An alanine in a strand of the target marks the middle of this binding site, offering its backbone for hydrogen bonds and its methyl group for packing. The target is a SnoaL-like domain protein from Streptomyces, possibly one domain of a longer chain, and the binder is a nanobody. All complexes described here are computer models, and the outcomes are predictions drawn from them, not measurements.

Target sequence: MDTSPVTALLDIIDDGRWDDLPSVLAPQCVIERPGAEPLVGLARIERFYRHERPVAAGRHTVERLLADAEAAACWGTFSGTDRDGRAVAARFADTYLLEGGRISRRTTYLHGPAH

Starting nanobody: EVQLVESGGGLVQPGGSLRLSCAASRFTVSDYIMYWVRQAPGKGLEWVSEIQPGSDDTKYPDSVKGRFTISRDNAKNTLYLQMNSLRPEDTAVYYCAAVDIDRITGYLSTEGTYRGQGTLVTVSS

Residues are numbered sequentially along each chain, not by an antibody scheme, and every change is in the binder. The central alanine is target A89, which initially pairs with the backbone of binder L108 and S109 in CDR3. Binder Y35 in CDR1 lies against target S79 and G80, while binder E50 in CDR2 hydrogen-bonds to target T61 and S79. Each mutant is made from, and compared with, the working design, meaning the best design so far.

The first mutant combines I104V and S109T in CDR3 and is predicted to bind far worse. Binder I104 rests on target A89, A90 and R91, beside the backbone pairing made by binder S109. The mutant has no reliably modelled position on the target, so neither its new contacts nor the share of each change can be established. The starting design is kept.

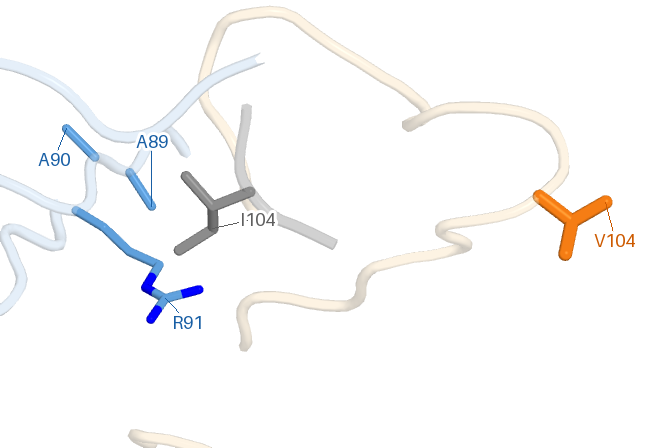
I104V overlaid on the earlier pose, with the old side chain gray, the new one orange, and target A89, A90 and R91 blue. The close-ups each come from a single predicted structure, whose polar contacts are dashed; a bond that most other predictions lack is treated as absent in the text.

With S109T alone, the modelled interaction also gets much weaker. Threonine keeps the hydroxyl and adds a methyl near the backbone that pairs with target A89. This small addition is enough to leave the binding mode uncertain in the starting sequence, for reasons the contacts do not reveal, and it is dropped.

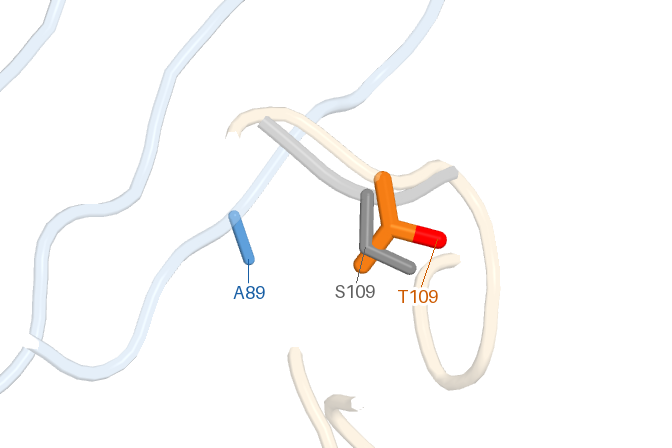
S109T beside target A89.

A mutant carrying Y32A and I33L in CDR1 with I101L and I104V in CDR3 is predicted to bind better. Binder I33 only grazes target T77 and S79, whereas leucine settles against S79. Binder L101 and V104 keep their predecessors' contacts, position 32 has no steady contact either way, and binder W47 loses its packing on target A57. Leucine's different branching may fit the strand surface better at 33, although no change is isolated. All four enter the working design.

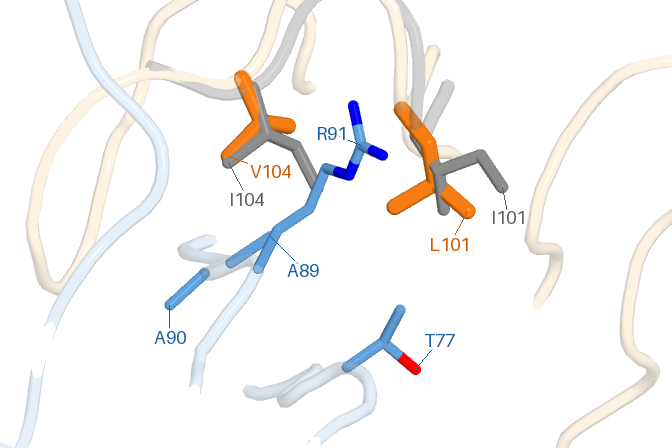
I104V and I101L with target T77, A89, A90 and R91.

Q52H in CDR2 together with T113I in CDR3 is predicted to be very harmful. In the working design, Q52 touches target T61 and hydrogen-bonds to target T77, while binder T113 bonds to the backbone of target A87. Isoleucine has no hydroxyl, and histidine is less flexible than glutamine. Either could cost a polar contact, but the new complex is too uncertain to tell.

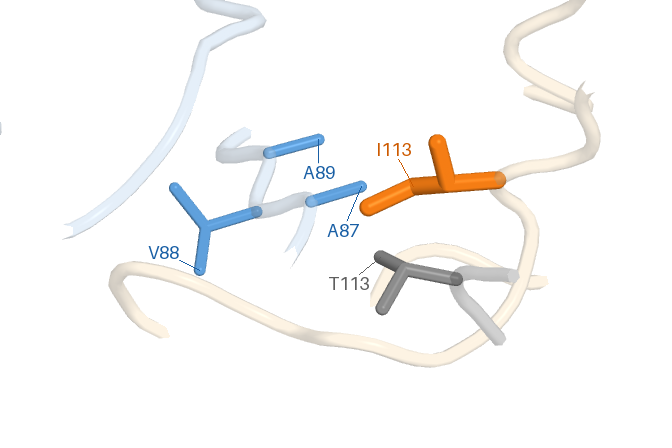
T113I near target A87, V88 and A89.

Pairing L33H with E50Q gives a mutant predicted to bind much more weakly. Both positions face target S79, with binder L33 supplying packing and E50 hydrogen-bonding to it and to target T61. A neutral amide may serve these hydroxyls less well than a carboxylate, and histidine makes the packing residue polar. No dependable structure separates these possibilities, and neither change is kept.

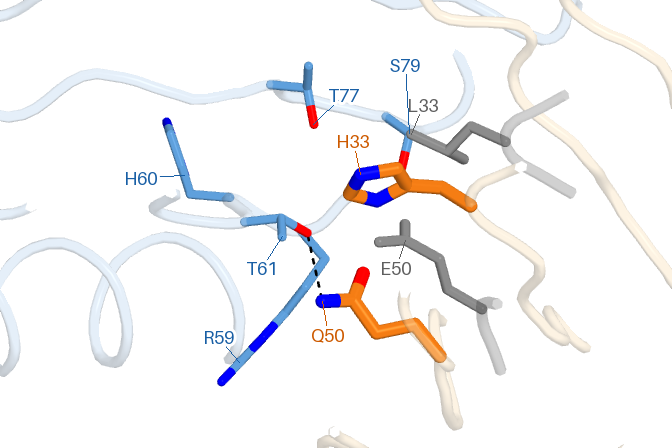
E50Q and L33H with target R59, H60, T61, T77 and S79.

The modelled interaction becomes far weaker with V104I and S109V. The first restores the original isoleucine over target A89, A90 and R91, and the second puts a branched, nonpolar side chain where CDR3 pairs with target A89. Because isoleucine already fits in the starting design, S109V is the likelier cause, though the mutant cannot be placed with confidence.

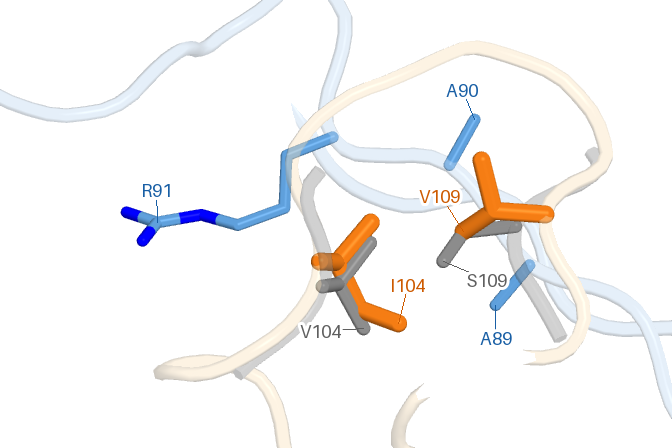
V104I and S109V alongside target A89, A90 and R91.

L108K, a single CDR3 change, is predicted to be strongly harmful. Binder L108 sits among target P54, V55, F78 and V88, a hydrophobic patch well suited to leucine. Lysine would bring a charge into these surroundings, and the cost of removing water from it probably explains why no convincing complex forms. Leucine stays.

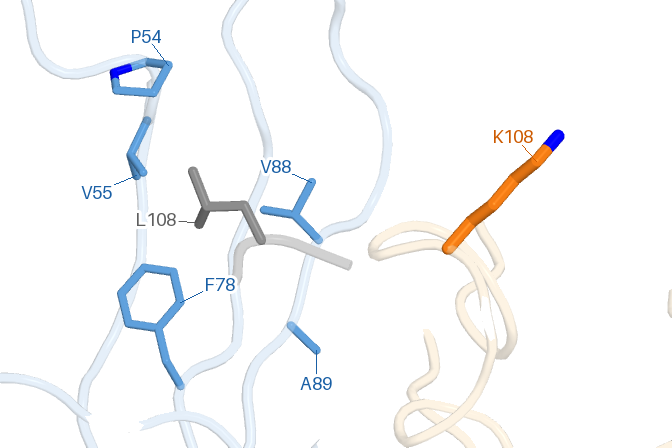
L108K overlaid on the earlier pose, among target P54, V55, F78, V88 and A89.

R103K, also in CDR3, is predicted to bind more tightly. Neither arginine nor lysine makes a lasting contact with the target, and both are positively charged, so the contacts do not explain the gain. K103 joins the working design.

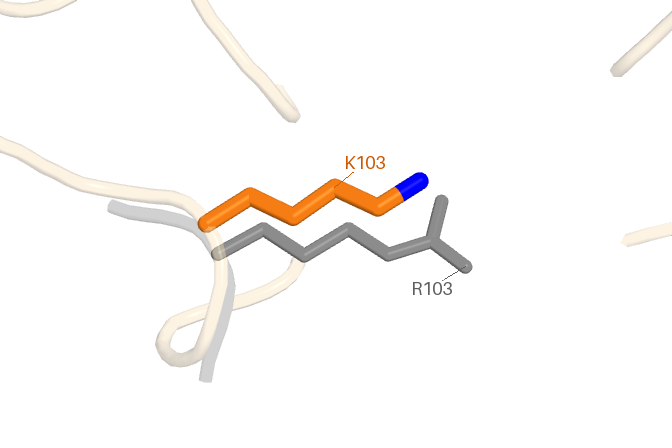
R103K, with no target residue close enough to be drawn.

The combination of E50S, D102N, L108V and Y114L is predicted to bind far worse. Binder D102 and Y114 only brush the target, but E50 bonds to target T61 and S79, and binder L108 occupies the hydrophobic patch. Serine and valine may be too short to maintain those contacts. With several changes and no trustworthy bound structure, the cause remains open, and all are discarded.

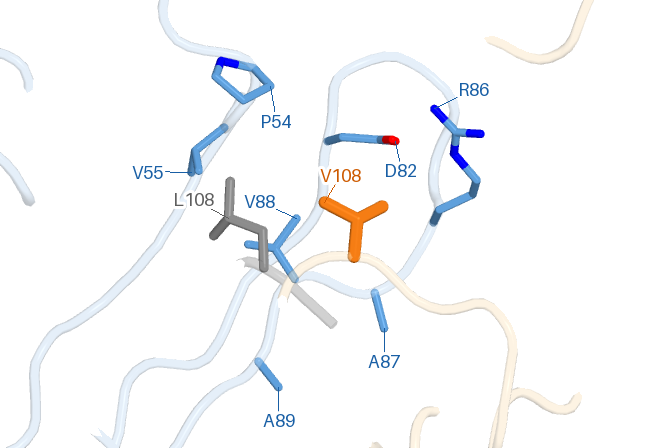
L108V with target residues including P54, V55, V88 and A89.

S109G makes the modelled interaction much weaker. Glycine preserves the backbone hydrogen bond to target A89, but its neighbours shift: binder Y107 gains packing on target T108, and binder L108 loses target V88. Removing the side chain appears to reseat the loop in a way that does not suit this working design, which keeps its serine.

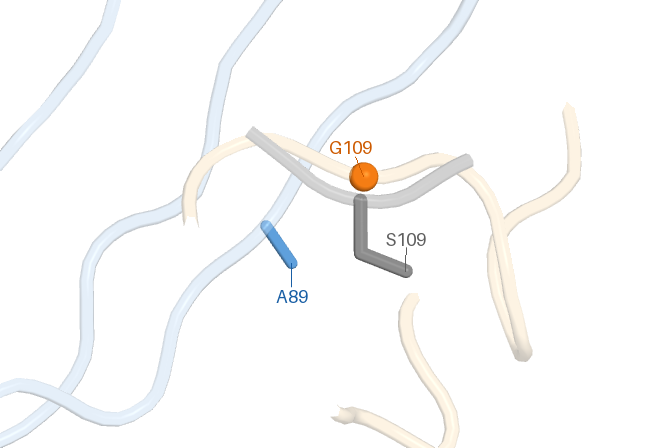
S109G next to target A89.

V99A with S109T, both in CDR3, is predicted to be helpful. Alanine largely withdraws from target A89, against which the valine packed, while threonine retains the backbone pairing. Binder Y35 gains a hydrogen bond to the backbone of target V88, binder Y107 reaches target T108, and binder L108 loses target P54 and V88. Since S109T alone was unfavorable earlier, the smaller residue at 99 may make room for it, although the changes adopted in between could also matter. Both are carried forward.

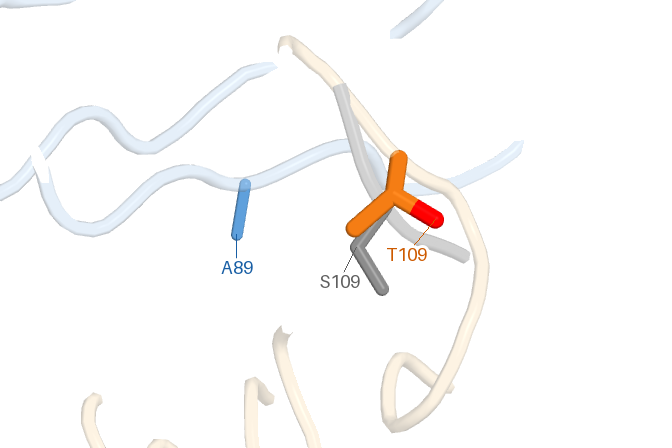
S109T and target A89.

The mutant with L33S and Q52H is predicted to bind much more weakly. Serine offers little of the nonpolar surface that binder L33 lays on target S79, and histidine may miss the hydrogen bond from binder Q52 to target T77. As with the earlier Q52H mutant, no reliable arrangement emerges, but neither case isolates the histidine.

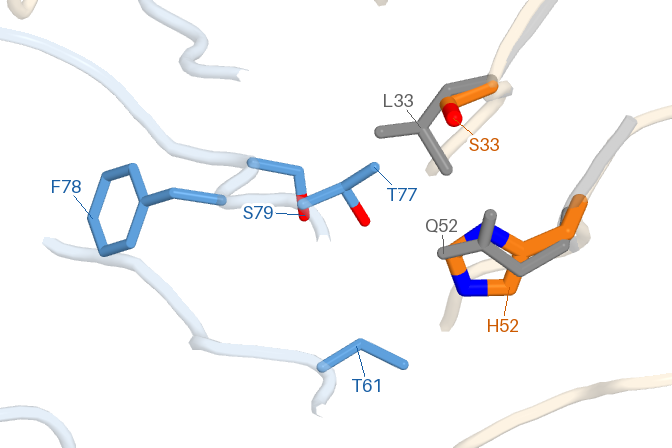
Q52H and L33S overlaid on the earlier pose, with target T61, T77, F78 and S79.

Predicted binding is far worse when Y35Q accompanies Y107F. Binder Y35 covers target S79 and G80 and bonds to the backbones of target G80 and V88, a combination glutamine is unlikely to reproduce. At binder 107, phenylalanine keeps the ring that meets target T108 and L110 but lacks the hydroxyl. The mutant's placement is unresolved, and both tyrosines remain.

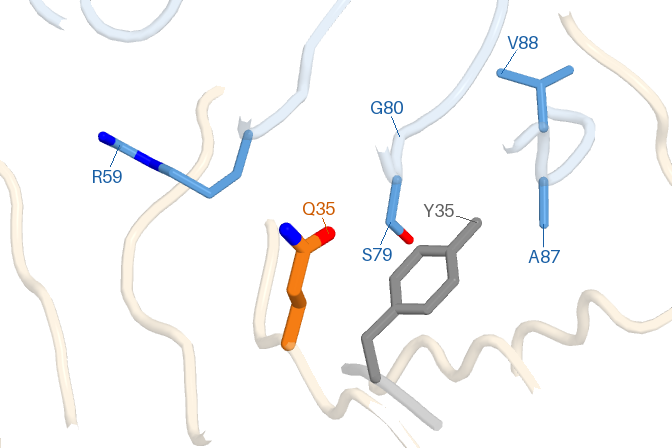
Y35Q with target R59, S79, G80, A87 and V88.

Together, L33Y, Q52R, A99L and G106V are predicted to be highly harmful. Each enlarges a binder residue near the target: 33 at target S79, 52 at T77, 99 at A89, and 106 close to L110 and H111. Crowding is a plausible reason why the mutant finds no clear binding mode, but it cannot be assigned to one position.

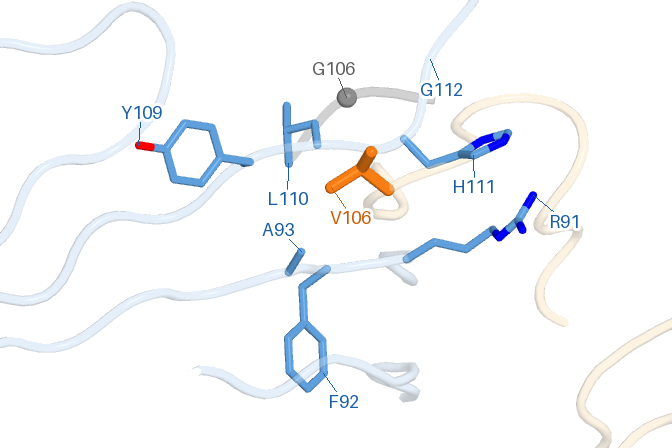
G106V overlaid on the earlier pose, near target residues including R91, F92, L110 and H111.

With G106L and T109F, the modelled interaction again gets far weaker. Phenylalanine loses the backbone hydrogen bond to target A89 and only skims that strand, while leucine makes little contact with target L110 and H111. Binder L101 also loses its packing on target T77, as does binder T105 on target G112. The added bulk seems to lift CDR3 away, and the working design is unchanged.

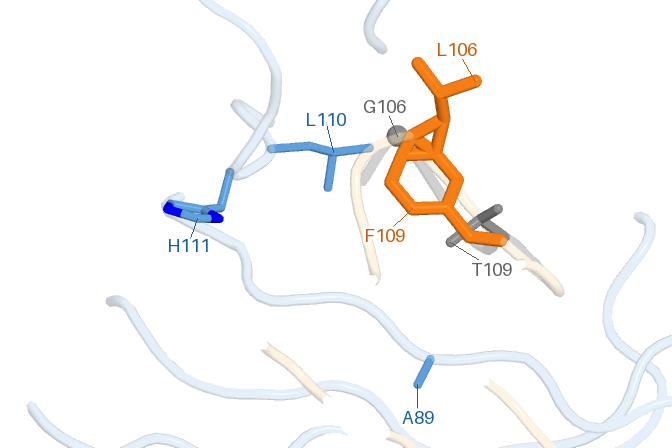
T109F and G106L with target A89, L110 and H111.

S30E in CDR1 combined with T109G is predicted to bind better. Position 30 has no steady target contact before or after. Glycine gives up the bond to target A89, but binder Y107 leaves target T108, packs against target F78 and A90, and hydrogen-bonds to target H60. Meanwhile binder L108 loses target F78, and binder T105 loses target G112. Glycine's flexibility may let the tyrosine take this new seat now that position 99 is alanine, rather than valine as in the S109G mutant, though E30 could also contribute. Both changes enter the working design.

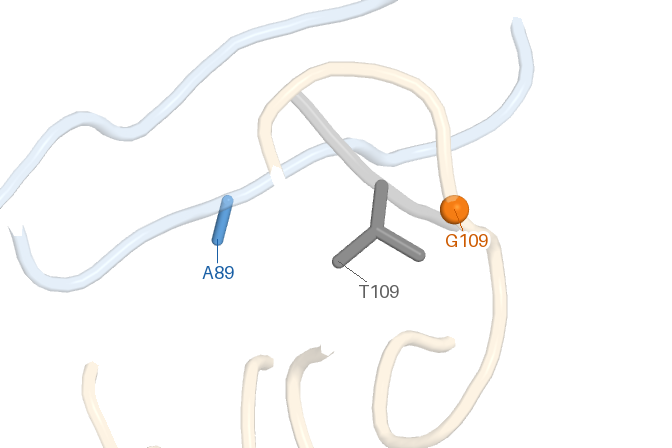
T109G beside target A89.

A mutant bearing Y35D, G106L, T113L and Y114P is predicted to bind much worse. Aspartate removes the ring lying on target S79 and G80, and leucine at 113 lacks a hydroxyl to offer the backbone of target A87. Binder 106 and 114 make only glancing contact, but bulk or proline could distort the loop. Without a credible complex, these effects cannot be separated.

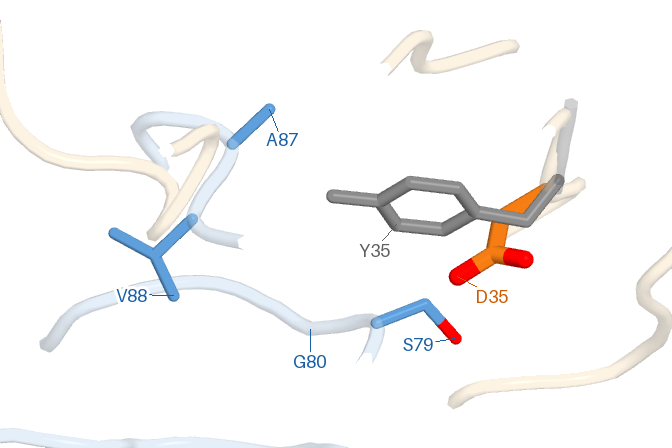
Y35D overlaid on the earlier pose, with target S79, G80, A87 and V88.

L101I and K103R, which restore two starting residues, weaken the modelled interaction greatly. Binder L101 now spans target T77 and R91, and isoleucine, branching nearer the backbone, may fit there less well. Binder K103 has no steady target contact. The result agrees with the earlier preference for lysine, but the bound geometry is uncertain and the effect of L101I is not isolated.

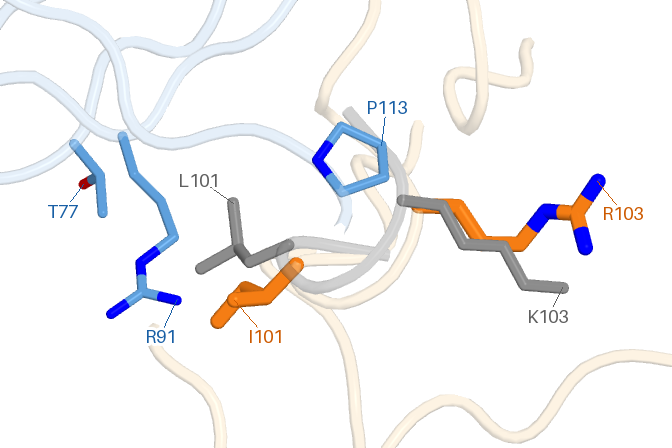
L101I and K103R overlaid on the earlier pose, with target T77, R91 and P113.

On its own, G106F is predicted to bind far more weakly. Where glycine made slight contact, the ring packs against target R91, F92, L110 and H111, and binder L101 and T105 gain backbone hydrogen bonds with target R91. However, binder L101 stops packing on that arginine, and binder Y107 loses both its bond to target H60 and its packing on target F78. The new contacts apparently fail to repay the displacement of the tyrosine, so glycine is retained.

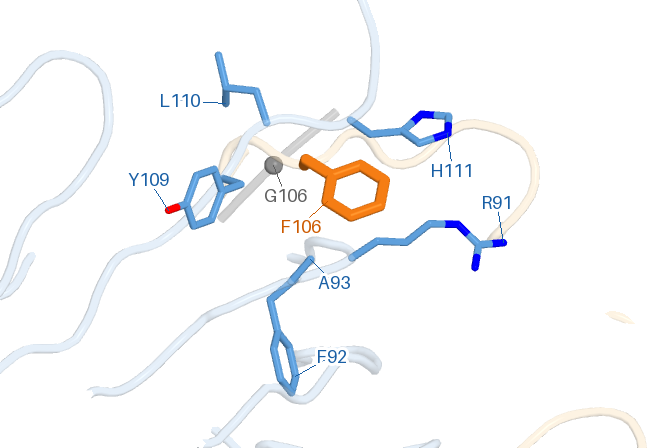
G106F with the old binder overlaid on the new pose, near target R91, F92, A93, Y109, L110 and H111.

The best design overall is the one produced by S30E and T109G. Relative to the start it carries S30E, Y32A, I33L, V99A, I101L, R103K, I104V and S109G. It is predicted to bind far better than the starting nanobody, and its interface is modelled with confidence.

Final nanobody: EVQLVESGGGLVQPGGSLRLSCAASRFTVEDALMYWVRQAPGKGLEWVSEIQPGSDDTKYPDSVKGRFTISRDNAKNTLYLQMNSLRPEDTAVYYCAAADLDKVTGYLGTEGTYRGQGTLVTVSS

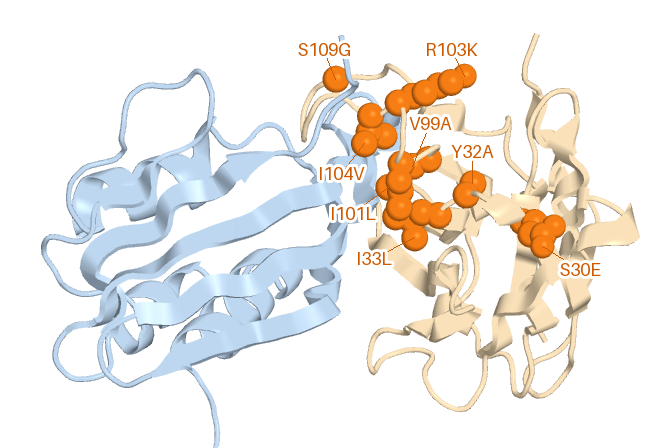
The whole final complex, with the target pale blue, the binder pale orange, and side chains that differ from the start as orange spheres.

Against this target, the predictions favor a binder that covers the strands with moderately sized nonpolar side chains and meets their hydroxyls and backbone with polar partners. Binder Y35 packs on target S79 and G80 while bonding to backbone, and binder Y107 lies against target F78, A90 and L110 while bonding to H60. Both roles suit an aromatic ring with a hydroxyl. Binder E50, Q52 and T113 supply hydrogen bonds to target T61, S79, T77 and the A87 backbone. Leucines at binder 33, 101 and 108 and valine at 104 provide packing, and binder W47, K59 and R115 extend the interface.

The predictions also favor glycine at binder 106, lysine at 103 despite its lack of steady contact, and a small residue at 109, where threonine and glycine succeed only in designs with alanine at 99. They disfavor lysine at 108, bulk at 106 or 109, and replacing the hydrogen-bonding side chains, although the evidence on those side chains comes from combined changes. Extra contacts are not enough to improve predicted binding when they come at the cost of unseating the rest of CDR3.